The target is an APCDD1 domain-containing protein from Hyphomicrobiales.

Target sequence: MKRLVLAGLLGATMAGGAAAQDSPLTGYWRGTYDCAQGLTGLNLTVRQFFGDSVEAVFHFYAVPQNPGVPTGCFKMSGRLDPATGAFFLESDESRWLVQPPNYVVVNFHGMLNRDGRAMRGQVDGPGCTRFALQRLERPPLAPEACTSALNLSGR

Starting binder: DDEDRRALRELIDAVLAAIDRGDREAFRRAFDRLIARMRKSLETDGYDDFEASWDEFAARYFERRRELEARQ

The two are predicted to dock like this:
Amino acid sequence: MKRLVLAGLLGATMAGGAAAQDSPLTGYWRGTYDCAQGLTGLNLTVRQFFGDSVEAVFHFYAVPQNPGVPTGCFKMSGRLDPATGAFFLESDESRWLVQPPNYVVVNFHGMLNRDGRAMRGQVDGPGCTRFALQRLERPPLAPEACTSALNLSGR
Amino acid sequence: DDEDRRALRELIDAVLAAIDRGDREAFRRAFDRLIARMRKSLETDGYDDFEASWDEFAARYFERRRELEARQ
């Protein structure tokens, strides 16, 4: 009994069998955020690497409640602590993939919920408040420039 | 408790000092220590206190990043 527990691989073996459990942020996320332009749609594609390093593409677009928002996307990088679900993502103006006129990148930070299906937090930018995202099972529609920079499946 | 909160504050300060110096290795070490300490404190203070501390770190971190970027 103790030696089976010391083998310690039962939990790790089960976790190792599922890609989502190995990389709790890796995947596709959709929801909204609020900034100076008002309520805005957000698709976030995330890839987690060794340790706690994270890369992402922040793809924003208009929602029916705020149809004047242009489409854009930029690359981000950051860190996740899997034990607590805390993370941050940051960008800079050199990382635009599709930039509409008069837009600047934002940063954000938040918490992944315990079941790994939702994240929420605050957007760090002019007139920004909160974001909330839910995990998607499939990649959402996006301009090719926004999807080619961080493809989660191999070709 | 009070000692745990002081330790977290000191670790946040160490991360910011590393950013001020532009020392990437010091940043990684300080950030890893901050996160390790926050994992420990989550068990004693709960998620609401943890989230508030995380928000404080992020606010200070991103403000410092903007300040450094603006100096170019």

All structures and binding changes here come from computational predictions of each variant's interface, not from measurements.

What does Y47R do, given that the binder's Tyr47, in helix 3, rests against target Met111 and Arg114?

It is predicted to strengthen binding, and the mutant becomes the incumbent, the design on which further changes are made. The contacts do not explain this: Arg47 sits near the like-charged target Arg120, and binder Trp54 loses a hydrogen bond to the backbone of target Gly110.

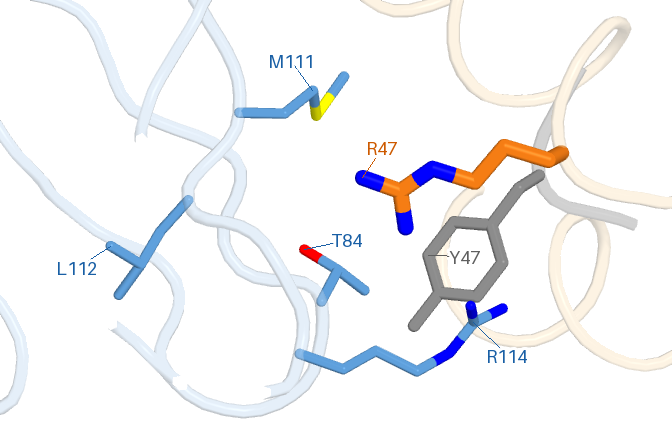
Y47R, with the old side chain gray, the new one orange, and target Thr84, Met111, Leu112 and Arg114 blue. These views use one predicted model apiece and draw its polar contacts as dashes; only those that persist from model to model count as bonds in the text.

Binder Arg65, in helix 3, forms a salt bridge with target Glu90. How does R65K fare?

The calculation strongly favors it, and it is kept. Lys65 preserves the bridge, while binder Phe62 loses contact with Glu90. The smaller charged group may fit better, though the size of the gain is unexplained.

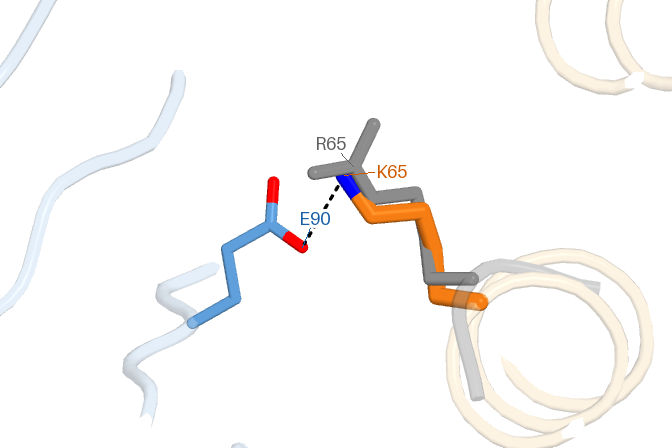
R65K beside target Glu90.

What about F31V+D32E+R39E+E51D? In helix 2, Phe31 lies against target Arg79 and Phe88, Asp32 grazes Arg79, and Arg39 pairs with target Asp81. In helix 3, Glu51 pairs with target Arg120.

Predicted binding weakens sharply, and no reliable complex emerges. Glu39 would plausibly repel Asp81, but the four changes cannot be separated.

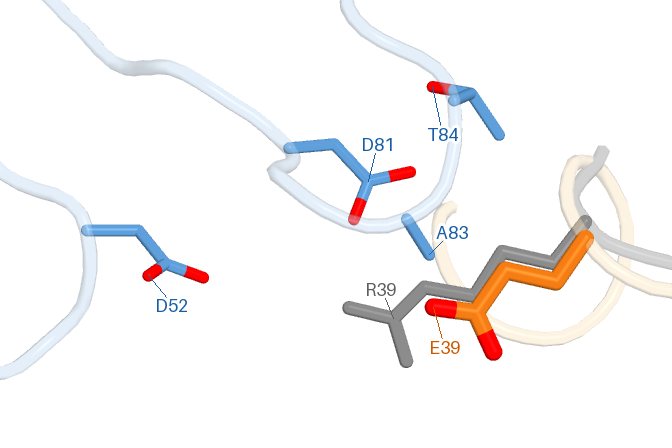
R39E on the earlier pose, near target Asp52, Asp81, Ala83 and Thr84.

Besides its salt bridge to target Arg120, binder Glu51 touches target Met111. What follows from E51Q?

The mutant is disfavored by the calculation. Neutral Gln51 loses the bridge and only brushes Met111, which binder Trp54 no longer contacts. The negative charge probably helps seat this part of helix 3.

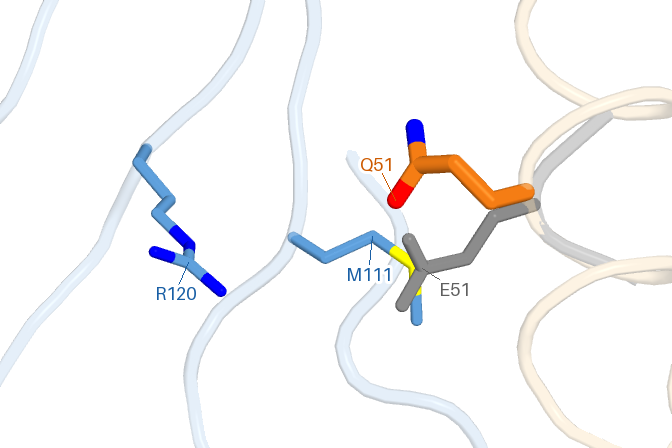
E51Q with target Met111 and Arg120.

In the incumbent, Arg47 hydrogen-bonds to the backbone of target Thr84. What happens when R47E reverses its charge?

Binding is predicted to weaken. Glu47 gains a salt bridge with target Arg114, but the backbone bond goes, and binder Glu51 and Trp54 both lose target Met111. The new ion pair apparently does not cover those losses.

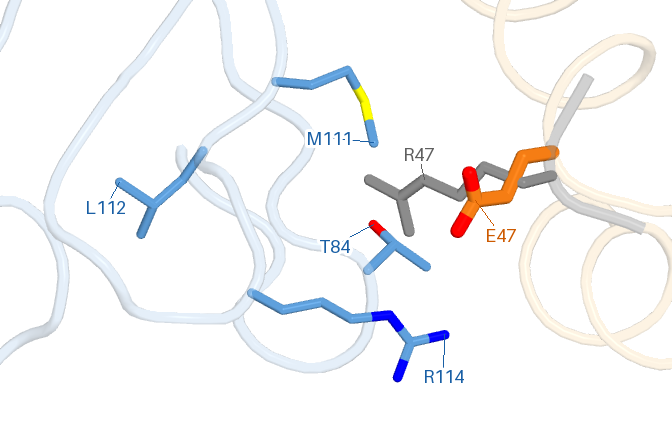
R47E with target Thr84, Met111, Leu112 and Arg114.

Binder Arg39 pairs with target Asp81, while Asp55 in helix 3 hydrogen-bonds to target His109 and Gln122. How does R39Y+D55W compare?

It is heavily disfavored, and the calculation cannot place the binder with confidence. Bulky aromatics may disrupt either polar site, or both.

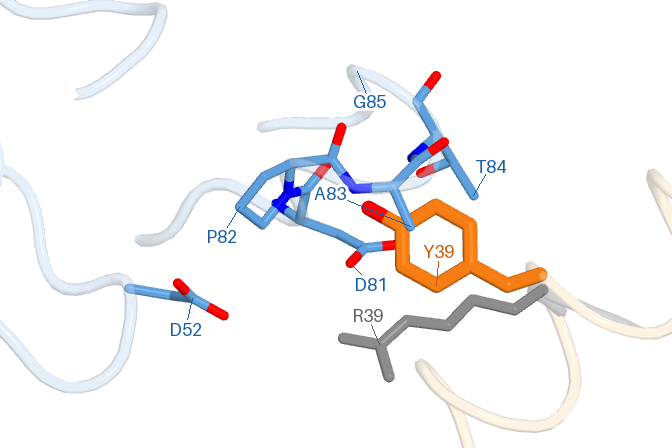
R39Y on the earlier pose, with target residues including Asp81, Ala83 and Thr84.

What if D55S alone shortens the side chain that bonds to target His109 and Gln122?

The calculation predicts much weaker binding. Ser55 still touches and hydrogen-bonds to His109 but loses Gln122. Elsewhere, binder Trp54 leaves target Met111, binder Arg47 approaches target Arg120, and binder Phe62 regains target Glu90. The cost may lie partly in these wider shifts.

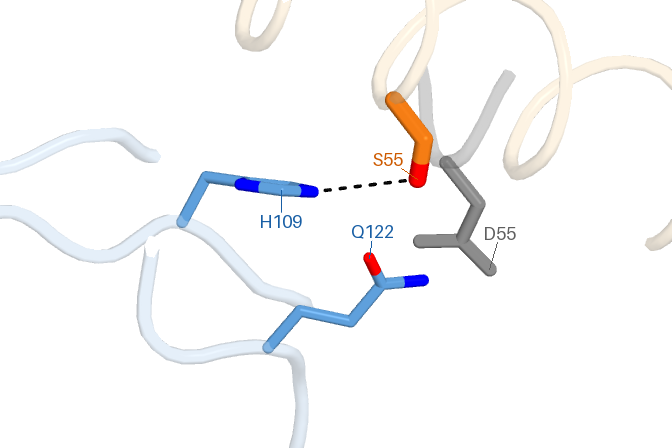
D55S with target His109 and Gln122.

Binder Ala7 (helix 1) and Glu63 (helix 3) make no lasting target contact, Ile35 (helix 2) touches target Asp81, and Glu69 (helix 3) skims target Ser91 and Asp92. What does A7L+I35L+E63R+E69R do?

It is predicted to strengthen binding, and all four changes carry forward. Leu35 still touches Asp81, and Arg69 lightly meets target Glu90, Ser91 and Asp92. A positive charge should suit that acidic patch, but no single change can take the credit.

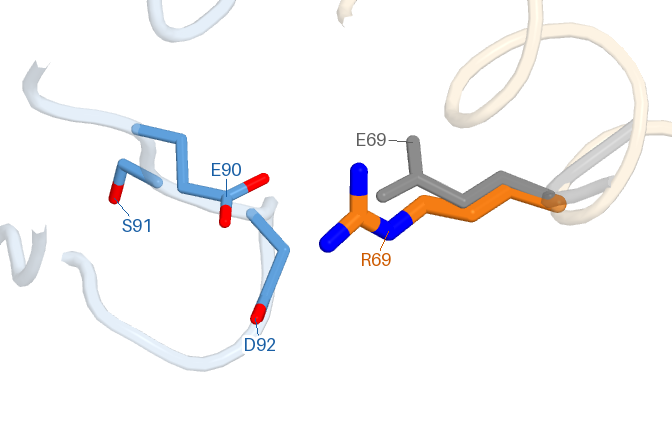
E69R with target Glu90, Ser91 and Asp92.

Trp54, in helix 3, covers target Ala86, Phe87, Phe88 and Met111 and hydrogen-bonds to the Phe87 backbone. How does F31E+R39Y+W54N+D55Q fare, replacing it along with the partners of target Arg79, Asp81 and His109?

Expected binding falls steeply, with no dependable binding mode. Exchanging two aromatics for polar residues probably removes much of the hydrophobic contact, though the other changes may contribute.

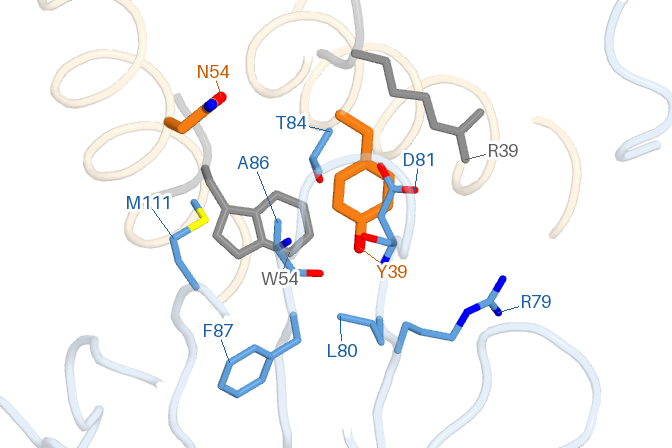
R39Y+W54N on the earlier pose, with target residues including Asp81, Ala86, Phe87 and Met111.

Binder Phe31 leans on target Arg79 and Phe88, and binder Arg39 bridges to target Asp81. What comes of F31Y+R39S?

The calculation strongly disfavors the pair and leaves the binder's placement uncertain. Serine cannot form the salt bridge, a likely cause, but the added hydroxyl on Tyr31 could also matter.

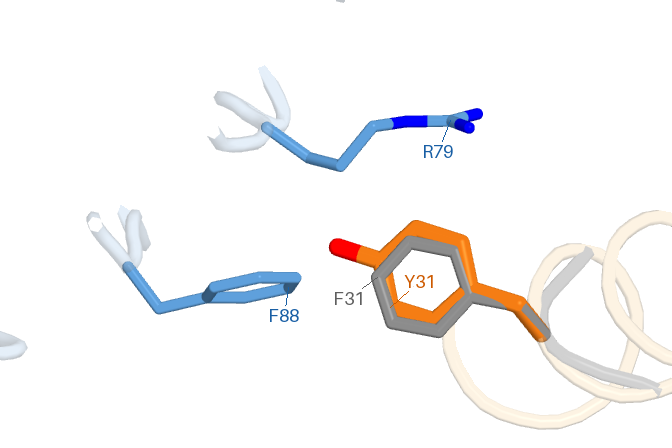
F31Y on the earlier pose, beside target Arg79 and Phe88.

Phe62, in helix 3, nestles among target Phe88, Glu90, Asn107, Phe108 and Asp124. What is the effect of R39T+E51W+F62R+K65H, which also alters the partners of target Asp81, Met111 and Glu90?

Binding is predicted to weaken greatly, and the model yields no trustworthy contacts. Giving up salt bridges and aromatic packing together is a plausible reason.

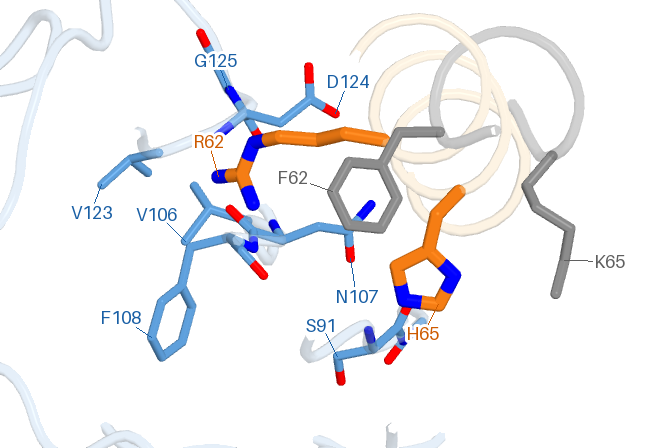
F62R+K65H on the earlier pose, with target residues including Asp92, Asn107, Phe108 and Asp124.

Binder Arg47 bonds to the backbone of target Thr84, and binder Arg69 grazes target Glu90, Ser91 and Asp92. What if R47Y+R69E restores the starting residues?

The reversal is disfavored by the calculation. Tyr47 touches target Met111, but binder Glu51 and Trp54 no longer do, and Glu69 finds no stable partner. This agrees with the earlier preference for Arg47 without isolating position 69.

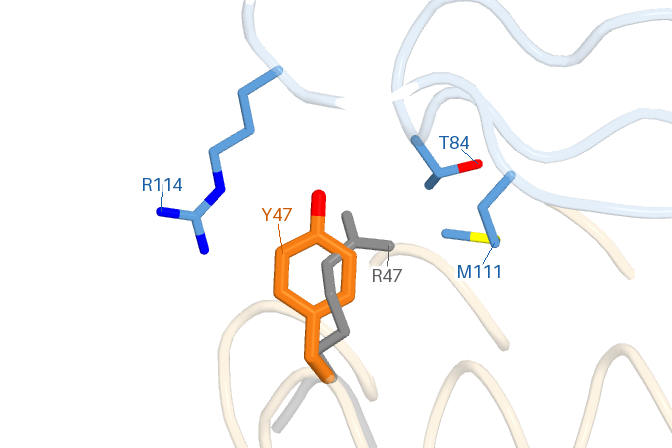
R47Y with target Thr84, Met111 and Arg114.

Ile19, in the binder's helix 1, has no regular contact with the target. Does I19V matter?

Predicted binding is essentially unchanged, so the incumbent stays. Val19 also lacks a target partner, and the helix presumably tolerates the smaller side chain.

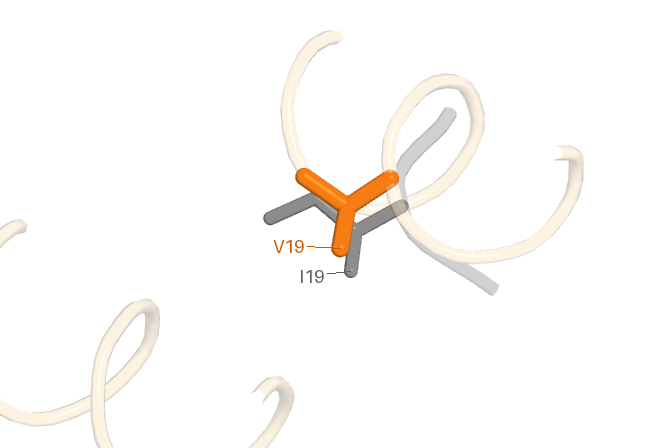
I19V, with no target residue close enough to draw.

Leu42 (helix 2) touches target Thr84, while Tyr61 (helix 3) lies on target Phe88 and hydrogen-bonds to target Glu90. With binder Trp54 and Phe62 also meeting Phe88, how does L42H+W54L+Y61N+F62Y do?

It is predicted to bind far more weakly, with no convincing docked arrangement. The aromatic cluster around Phe88 is probably disrupted, although each change's share is unknown.

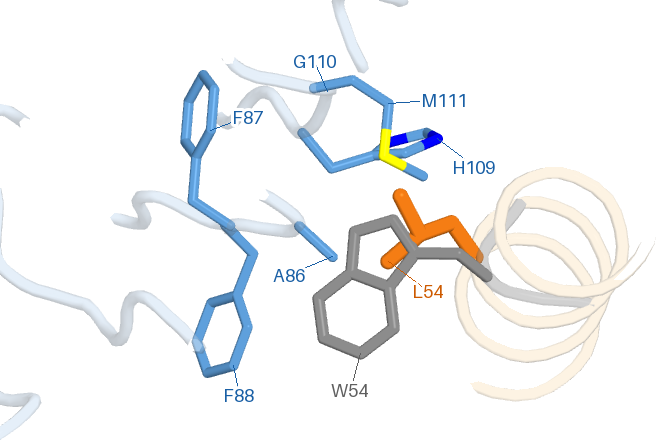
W54L on the earlier pose, with target residues including Ala86, Phe87, Phe88 and Met111.

Arg66, in helix 3, pairs with target Asp124. Binder Phe31 and Phe62 both touch target Phe88, and binder Arg69 skims target Asp92. What about F31E+F62H+R66N+R69K?

This mutant is strongly disfavored, and its computed position is unreliable. Making the neighbors of Phe88 more polar may be responsible, but the other changes cannot be excluded.

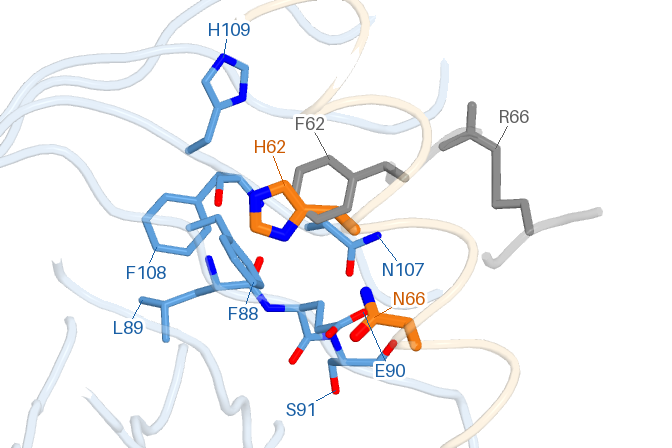
F62H+R66N on the earlier pose, with target residues including Phe88, Glu90, Asn107 and Phe108.

Binder Asp55 still hydrogen-bonds to target His109 and Gln122. What does D55S do in the present incumbent?

This time predicted binding holds about level, and the change is not kept. Ser55 again retains only His109, but binder Trp54 now stays on target Met111. The cost of a change seems to depend on the surrounding sequence.

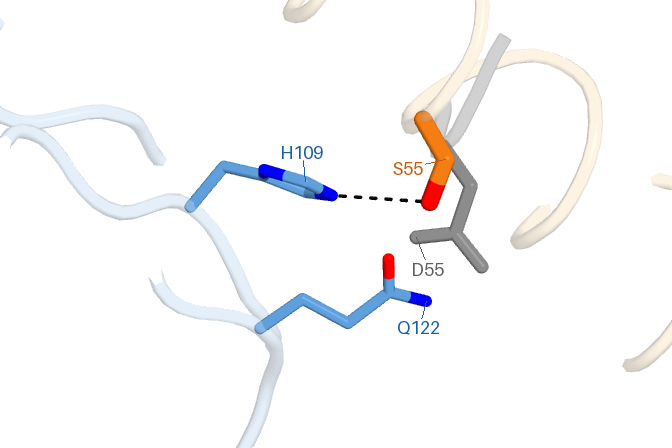
D55S beside target His109 and Gln122.

Neither binder Leu8, in helix 1, nor Asp23, in a binder loop, consistently touches the target. What follows from L8I+D23S?

The calculation favors the mutant, which becomes the incumbent. Neither new residue gains a steady partner, so the contacts offer no explanation; an effect on the binder's fold or net charge is possible.

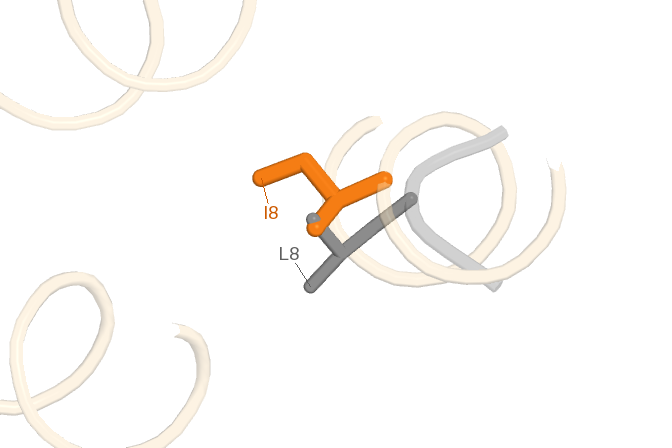
L8I, with no target residue within drawing range.

Binder Arg66 forms a salt bridge with target Asp124. How does R66W compare?

Predicted binding is much the same, and Arg66 stays. Trp66 has no lasting target contact, while binder Arg28 gains a hydrogen bond to the backbone of target Gly51 and nears the like-charged target Arg79. The lost bridge may be dispensable or offset.

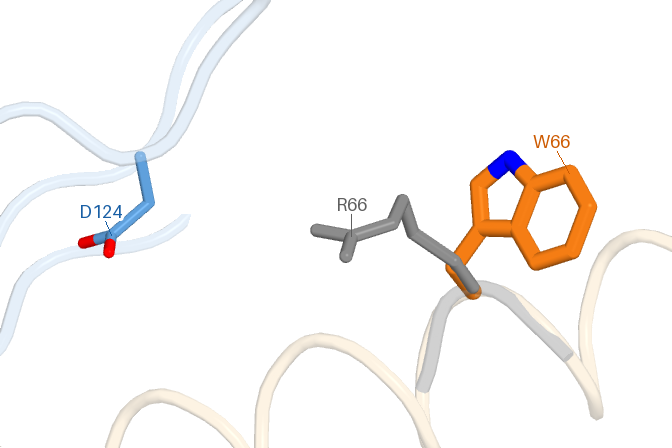
R66W beside target Asp124.

The best design overall carries A7L+L8I+D23S+I35L+Y47R+E63R+R65K+E69R. Its interface is confidently modelled, and it is predicted to bind far more strongly than the starting binder.

Its sequence: DDEDRRLIRELIDAVLAAIDRGSREAFRRAFDRLLARMRKSLETDGRDDFEASWDEFAARYFRRKRELRARQ

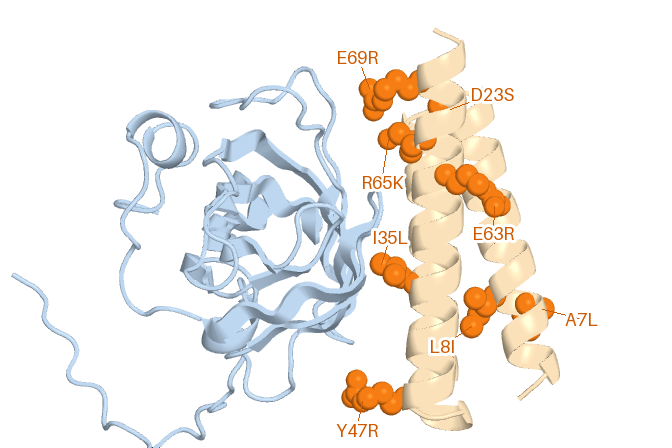
The final complex, with the target pale blue, the binder pale orange, and side chains that differ from the start as orange spheres.

The predictions favor a binder that lays aromatic side chains across the target's strands. Binder Phe31, Trp54, Phe57, Tyr61 and Phe62 surround target Phe88, while binder Phe50 and Trp54 cover target Ala86 and Met111. Several disfavored mutants lose the contact between Trp54 and Met111, which suggests it is worth preserving.

Around this core, the calculation favors complementary charges: Arg39 for target Asp81, Glu51 for target Arg120, and lysine over arginine at 65 for target Glu90. Binder position 47 does better with arginine than with tyrosine or glutamate. Asp55 is the safer partner for target His109 and Gln122, since serine is tolerated in only one background, whereas binder position 66 can give up its salt bridge.

Avoid neutralizing binder Glu51, and avoid combinations that replace Arg39 or strip the aromatic core. All such combinations are strongly disfavored by the calculation, although neither Arg39 nor any core aromatic is tested alone.